# Reshaping a nanobody against a NIPSNAP family protein

A glutamate at the end of a helix, able to accept hydrogen bonds from side chains and backbone alike, marked the site explored here. It belonged to the target, a NIPSNAP family protein from Rhodobacterales, and the binder was a nanobody. None of these designs was made or tested; all structures and binding effects were computed.

Target sequence: MLTCIIQYQIAHHKRAQFQTYARMWGEAIPRNGAELRGYFAPHEGSATLGYGIYDIPSLAEYEAYRARLAQDPLARAAFDLARDEQLLIREDRTFLHRIDRA

Starting nanobody: QVQLVESGGGLVQAGGSLRLSCAASGFTGDVWRMEWYRQAPGKEREGVASISISGHGTRYADSVKGRFTISRDNAKNTVYLQMNSLKPEDTAVYYCNVLSYSRRDGLSSYWGQGTQVTVSA

Computed backbone of the complex, before any changes:
């Protein structure tokens, strides 16, 4: 099981657009087979740093997941929103494995 | 209830101008894009112009670039299409299309009834 952490640098004055974007992904991610942990917007400290976090069994499943996203109209709408609003200055995706407590 | 009302169509001579309006109301979701489409007799409906919710992300069909301008007034919840240098080939029914998203309804597309634009030679 891998955890994907997406770190976003959100463009200035685009908080409302990020909320819509995150809500779209909140539906699109789980319906395409990843387990959404959550989307997170700035509250205190940085005004522009946001996160999307989900789990996926493996990088092989991640490749299959990406293929399903390419056919999902909601995922396409989210991509179009981000492009057309110039919503994201930067998007960094990292795949991590959890270190068990016990 | 979602309502889309187009207006501003009519008959105009080639080279003339028209301004279309689409007043939108009744949305419970996030409107994230508004578009204009047209359909000429015997042809498929085609995209003409689109505008993002901020007004900065605009796109145009190649056939209308430089002649048509899409804009919106967020206070009036209205999208406009300024059509200049009109040609007989622009004759069509013009439709307003609004894209929205909500958790309850998902991604939704709403269409107006259309307004006729006729360009005479």
């Amino acid at each position: 099981m891998l955890t994907c952490i997406i770190q976003y640098q959100i463009a200035h004055h685009k908080r409302a657009q990020f909320q819509t974007y995150a809500r779209m992904w909140g539906e699109a991610i789980p319906r395409n087979g990843a387990e959404l942990r959550g989307y997170f917007a700035p509250h205190e400290g940085s005004a522009t740093l946001g996160y999307g976090i989900y789990d996926i069994p493996s990088l092989a499943e991640y490749e299959a997941y990406r293929a399903r996203l390419a056919q999902d109209p909601l995922a396409r709408a989210a991509f179009d929103l981000a492009r057309d609003e110039q919503l994201l200055i930067r998007e960094d995706r990292t795949f991590l494995h959890r270190i068990d407590r016990a | 209830q979602v309502q889309l009302v187009e207006s501003g169509g009519g008959l105009v001579q080639a080279g003339g101008s028209l301004r279309l309006s689409c007043a939108a109301s009744g949305f419970t979701g996030d409107v994230w894009r508004m578009e204009w489409y047209r359909q000429a007799p015997g042809k498929e409906r085609e995209g003409v112009a689109s505008i993002s919710i901020s007004g900065h992300g605009t796109r145009y069909a190649d056939s209308v670039k430089g002649r048509f301008t899409i804009s919106r007034d967020n206070a009036k919840n209205t999208v406009y299409l300024q059509m200049n240098s009109l040609k007989p080939e622009d004759t069509a029914v013009y439709y307003c299309n609004v894209l929205s998203y909500s958790r309850r309804d998902g991604l939704s597309s709403y269409w107006g009834q259309g307004t006729q634009v006729t360009v005479s030679a």

Numbering ran sequentially along each chain, without an antibody scheme. At the start, that glutamate, E85, hydrogen-bonded to S52, I53 and S54 in the binder's CDR2 loop, while binder R33 and R59 formed salt bridges with target D84. In CDR1, D30 met target T20 and R23, and W32 lay against target M24, A77 and L81. CDR3 contributed Y101 and L107.

Each round made replacements in the reference, the best design up to that point, and was judged against it.

## Round 1: D30S/L107F

Swapped into the reference, D30S/L107F severely impaired predicted binding. D30 had offered a hydrogen bond to target T20 and a salt bridge to R23, while L107 had rested on target P73, L74 and A77. The variant could not be placed reliably, so lost charge and added bulk were both only possible causes.

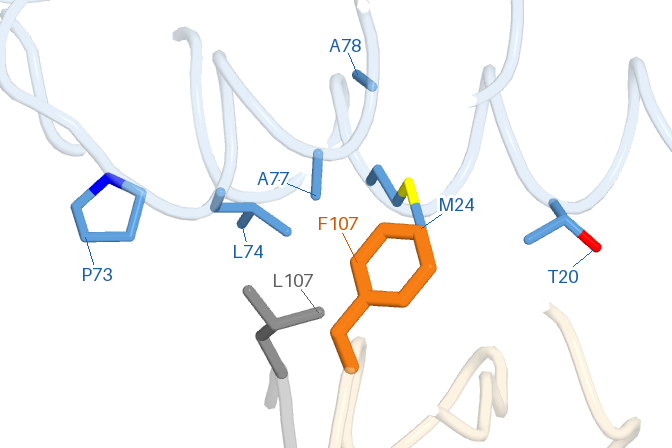
L107F overlaid on the earlier pose, with the old side chain gray, the new one orange, and target residues including P73, L74 and A77 blue. The close-ups each come from a single predicted structure, whose polar contacts are dashed; the text follows the consensus of the predictions, so the two can differ.

## Round 2: S54G

Applied to the reference, S54G favored binding in the model. This CDR2 position gave up its side-chain hydrogen bond to target E85 but kept the backbone one. Binder I53 lost its backbone bond to E85, and binder H56 gained a hydrogen bond to target K14. Glycine tolerates backbone shapes that other residues resist, which may have let the loop settle. S54G was carried forward.

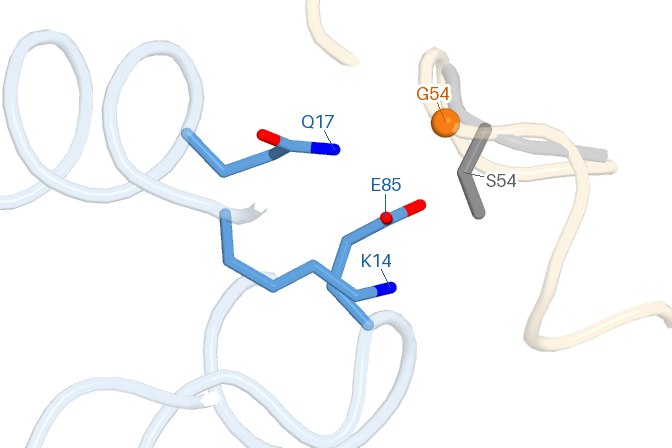
S54G beside target K14, Q17 and E85.

## Round 3: Y101V

In the Y101V variant, predicted binding was weaker than in the reference. The tyrosine had stretched across target R23, M24, E27 and L74, hydrogen-bonding to E27 and the R23 backbone. Valine reached only M24 and was probably too short to cover this patch. A new hydrogen bond from binder H56 to target E85 did not compensate.

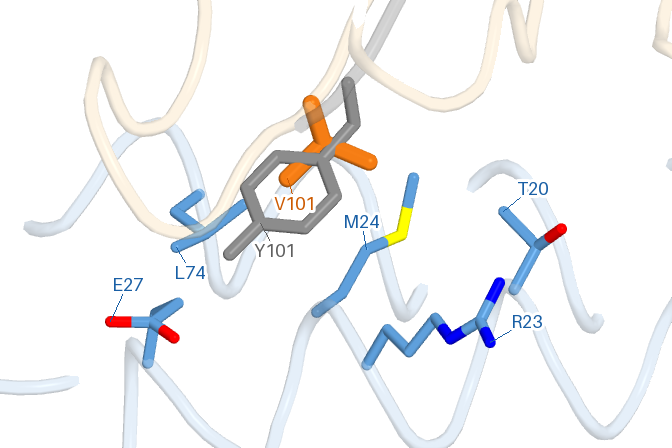
Y101V with target R23, M24, E27 and L74.

## Round 4: D30L/S52A

Introduced into the reference, D30L/S52A sharply reduced computed binding. Leucine could not reproduce the aspartate's polar links to target T20 and R23, nor alanine the serine's hydrogen bond to target E85. Either loss might have mattered, but no dependable structure emerged to tell them apart.

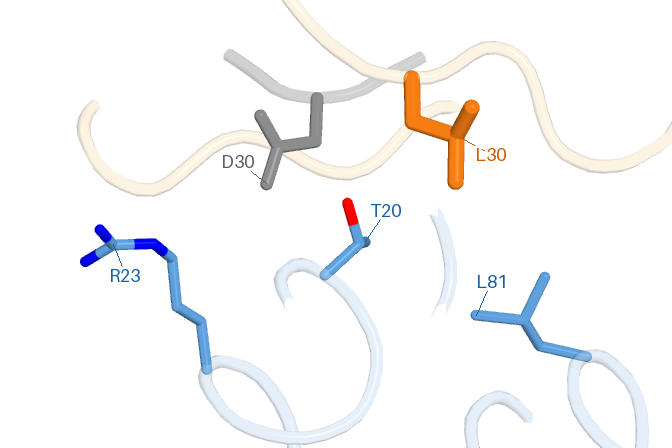
D30L near target T20, R23 and L81.

## Round 5: G54N/G55R

Applied to the reference, G54N/G55R was predicted to disfavor binding strongly. G54 had bonded to target E85 through its backbone, and G55 had only grazed that residue. The variant's placement was uncertain, though side chains on these adjacent CDR2 positions could plausibly have strained or crowded the turn.

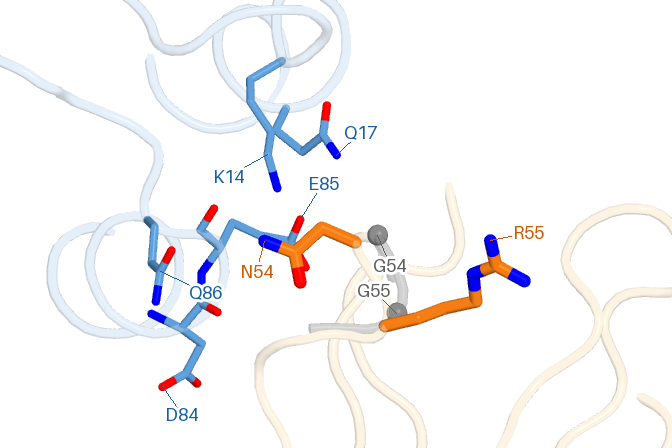
G54N/G55R overlaid on the earlier pose, near target K14, Q17, D84, E85 and Q86.

## Round 6: I53Q

In the I53Q variant, modelled binding was stronger than in the reference. Isoleucine had made only glancing contact with target E85. Glutamine lay against target Q17 and hydrogen-bonded to T20, while binder G55 gained a backbone bond to E85. A flexible side chain ending in an amide seemed to suit this polar stretch of helix. I53Q joined the reference.

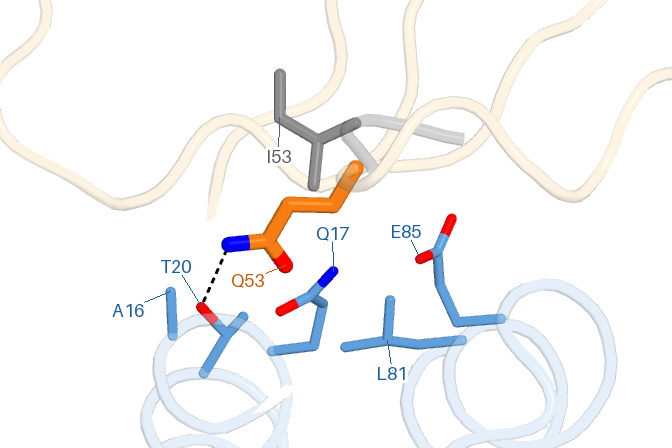
I53Q among target A16, Q17, T20, L81 and E85.

## Round 7: Y101F/D105T

Swapped into the reference, Y101F/D105T boosted predicted binding. Phenylalanine still covered target R23, M24, E27 and L74 without the tyrosine's hydrogen bonds, suggesting that the ring mattered more than the hydroxyl. Position 105, also in CDR3, had no lasting target contact before or after.

Elsewhere, binder R103 settled against target E27, and binder H56 traded its bond to target K14 for packing and a hydrogen bond with Q86. Neither replacement could be credited alone, and both were kept.

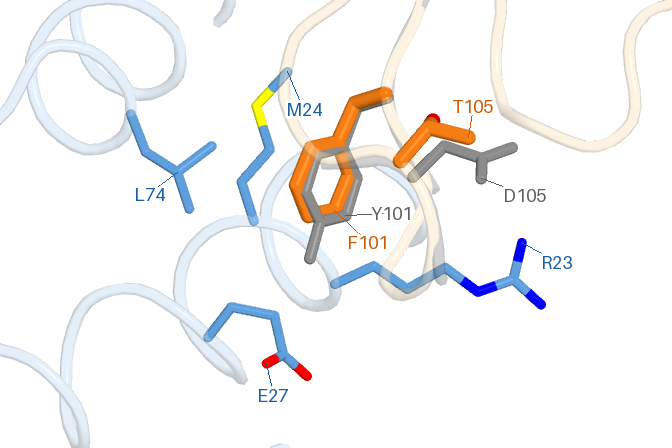
Y101F/D105T with target R23, M24, E27 and L74.

## Round 8: S52P/L107Y

Made in the reference, S52P/L107Y heavily disfavored computed binding. Proline removed the hydroxyl beside target E85 and would have constrained the CDR2 backbone. Tyrosine brought bulk and polarity where leucine had met nonpolar target P73, L74 and A77. Without a trustworthy model of the complex, both explanations stayed tentative.

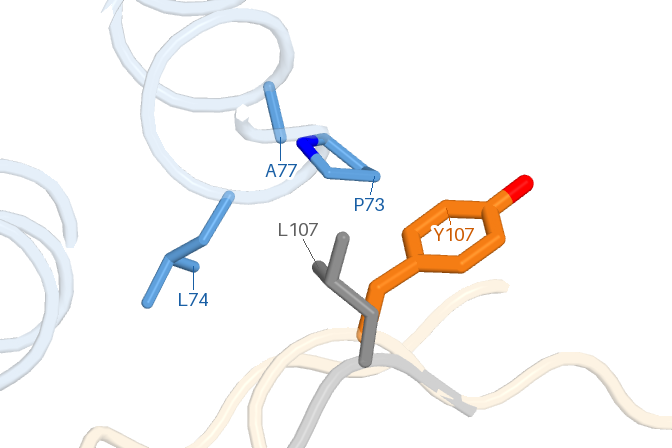
L107Y overlaid on the earlier pose, beside target P73, L74 and A77.

## Round 9: D30R/F101E

In the D30R/F101E variant, binding was expected to be far weaker than in the reference. No reliable arrangement was found, but the old contacts suggested repulsion. Arginine replaced the acidic partner of target R23, and glutamate put a negative charge where the ring had touched target E27 and the hydrophobic M24 and L74.

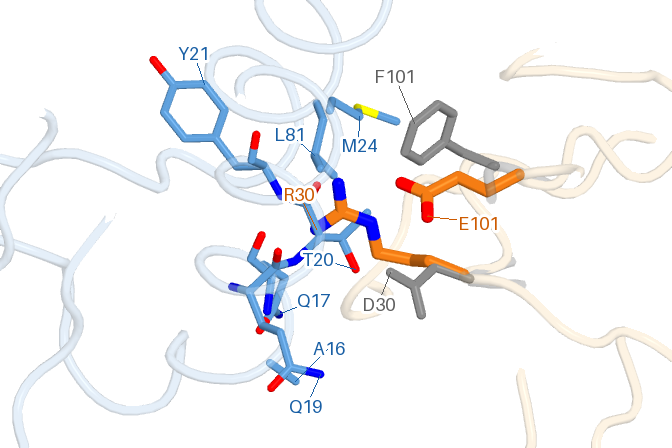
D30R/F101E overlaid on the earlier pose, with target residues including Q17, T20, M24 and L81.

## Round 10: F101Y/R103P

Placed in the reference, F101Y/R103P impaired modelled binding. Tyrosine recovered its hydrogen bonds to target E27 and the R23 backbone. Proline, however, scarcely reached E27, where arginine had provided packing and a salt bridge. The lost contact, a stiffer CDR3 or the returning hydroxyl could each have contributed.

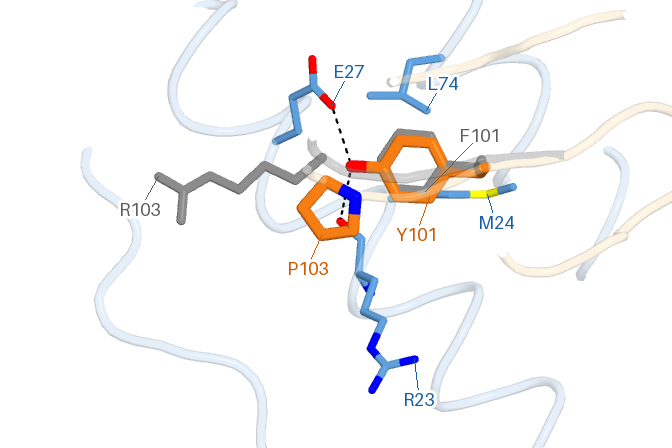
F101Y/R103P beside target R23, M24, E27 and L74.

## Round 11: G54I

Applied to the reference, G54I greatly disfavored predicted binding. Isoleucine leaned on target Q17, which binder Q53 no longer did, and the backbone bonds from binder positions 54, 55 and 56 to target E85 disappeared. Although binder W32 gained contact with target L81, the added packing appeared a poor exchange for the loop's hold on the glutamate.

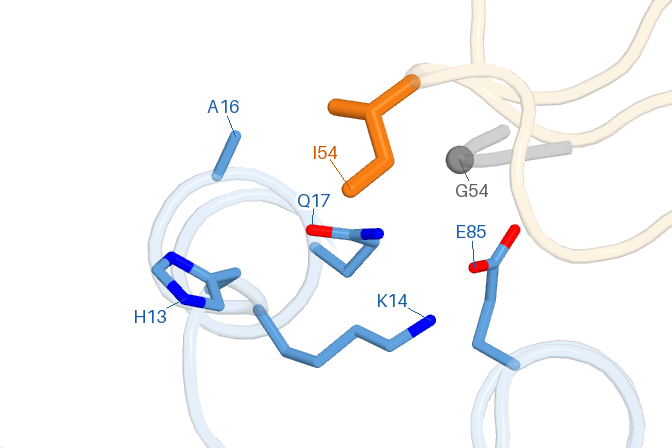
G54I near target K14, Q17 and E85.

## Round 12: D30I

In the D30I variant, computed binding was weaker than in the reference. Isoleucine still touched target T20 but offered neither the hydrogen bond to it nor the salt bridge to R23. Binder H56 also shifted its contacts, bonding to target K14 while losing Q86 and its packing on E85. This single replacement suggested that the aspartate did more than fill space.

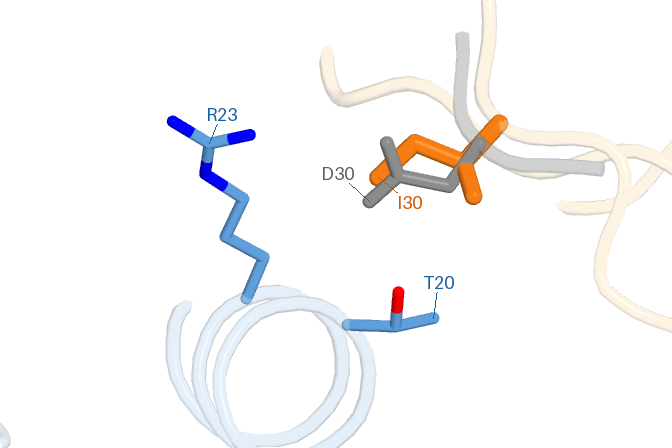
D30I beside target T20 and R23.

## Round 13: G54N

Swapped into the reference, G54N severely impaired predicted binding. Like isoleucine, asparagine took over target Q17 from binder Q53, and positions 54 to 56 lost their backbone bonds to target E85. New contacts from the Q53 backbone to E85 and from binder W32 to target L81 did not make up the difference. Polarity apparently did little to make a side chain acceptable here.

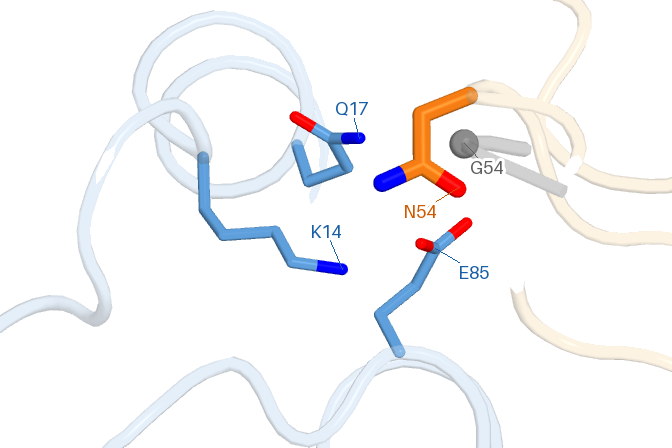
G54N with target K14, Q17 and E85.

## Round 14: G54V

Made in the reference, G54V strongly disfavored binding in the model. Valine rested on target Q17 and produced the same gains and losses as asparagine, including the broken backbone bonds to target E85. Since even serine had fared worse than glycine, the loop probably fitted best with no side chain at this position.

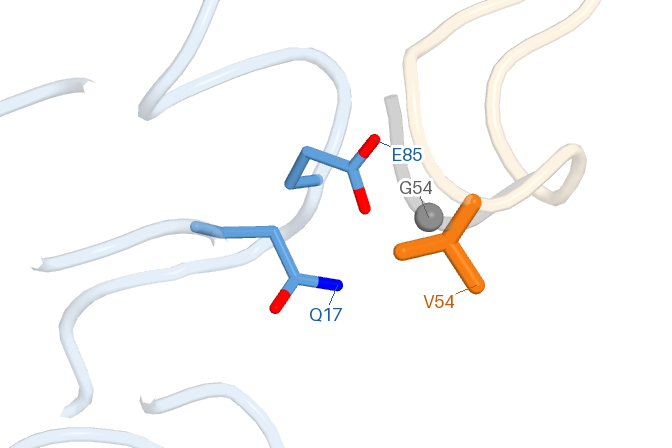
G54V near target Q17 and E85.

## Round 15: Q53Y

In the Q53Y variant, predicted binding was much weaker than in the reference. Tyrosine kept contact with target Q17 and made a backbone bond to E85, but lost the packing and hydrogen bond at T20. Binder H56 let go of E85 and bonded to target K14. The rigid ring may have been unable to follow glutamine's path without disturbing the loop.

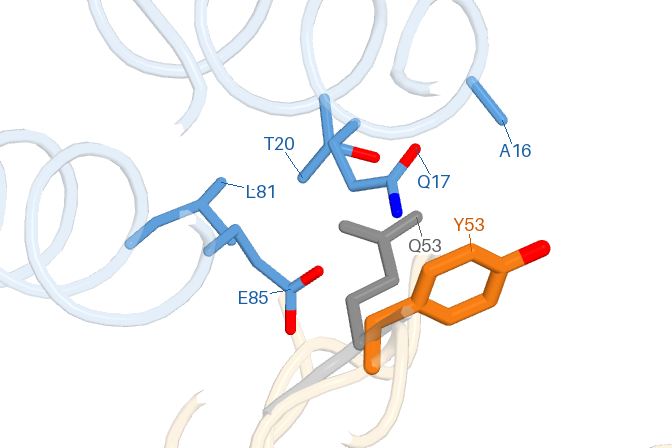
Q53Y among target A16, Q17, T20, L81 and E85.

## Round 16: R103K

Swapped into the reference, R103K left computed binding essentially unchanged. Lysine lay against target E27 as arginine had, though without the salt bridge. That ion pair therefore seemed to add little, as is common when water competes for the charges. The reference kept R103.

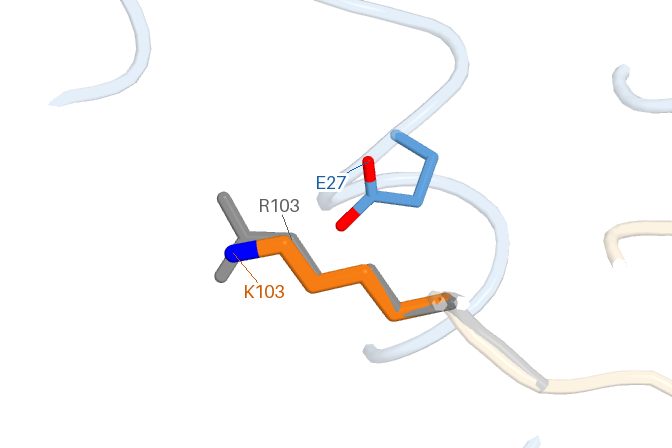
R103K beside target E27.

## Round 17: Q53S

Applied to the reference, Q53S disfavored predicted binding. Serine made a backbone bond to target E85 but lost glutamine's contacts with Q17 and T20, while binder G55 and H56 lost their backbone bonds to E85. Position 53 seemed to need reach as well as polarity, and glutamine stayed.

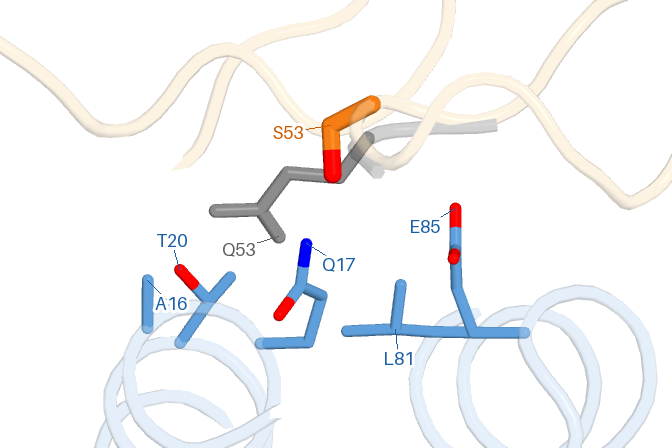
Q53S with target A16, Q17, T20, L81 and E85.

## The resulting design

The best design overall carried I53Q/S54G/Y101F/D105T. It was predicted to bind far better than the starting nanobody, and its interface was modelled with confidence.

Final nanobody: QVQLVESGGGLVQAGGSLRLSCAASGFTGDVWRMEWYRQAPGKEREGVASISQGGHGTRYADSVKGRFTISRDNAKNTVYLQMNSLKPEDTAVYYCNVLSFSRRTGLSSYWGQGTQVTVSA

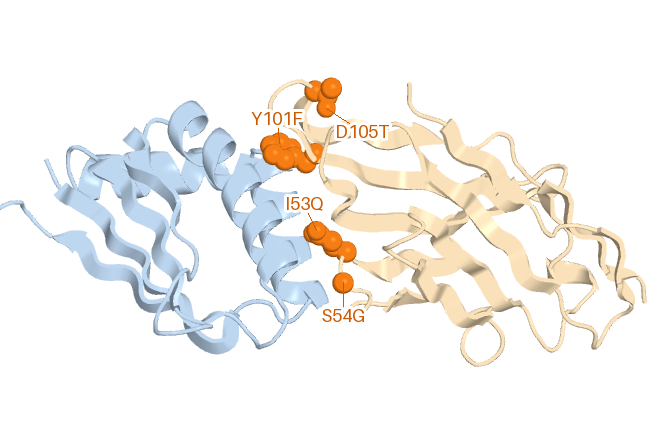
The whole final complex, with the target pale blue, the binder pale orange, and side chains that differ from the start as orange spheres.

## What the predictions favored

Around target E85, the predictions favored a CDR2 loop that bonded through the backbone of G54, G55 and H56, supported by S52. Position 54 did best as glycine; isoleucine, asparagine and valine each undid those backbone bonds at great cost. Position 53 did best as glutamine, apparently long, flexible and polar enough to lie on target Q17 and bond to T20.

At the patch around target M24 and L74, they favored an aromatic ring at binder position 101, with no evident need for a hydroxyl. Arginine and lysine served about equally at position 103 beside target E27. Aspartate was preferred to isoleucine at position 30, facing target T20 and R23. The separate value of binder T105 remained unknown.

The best design also retained hydrophobic W32 and L107 around target A77, and basic R33 and R59 at target D84, with R33 reaching D80 too. None of these was varied alone, so their roles rested on modelled contacts.

The changes to avoid were side chains at position 54, a short or bulky residue at 53, and loss of the acid at 30 or the ring at 101. Paired replacements that put proline into a contacting loop or set like charges together also fared poorly in the predictions.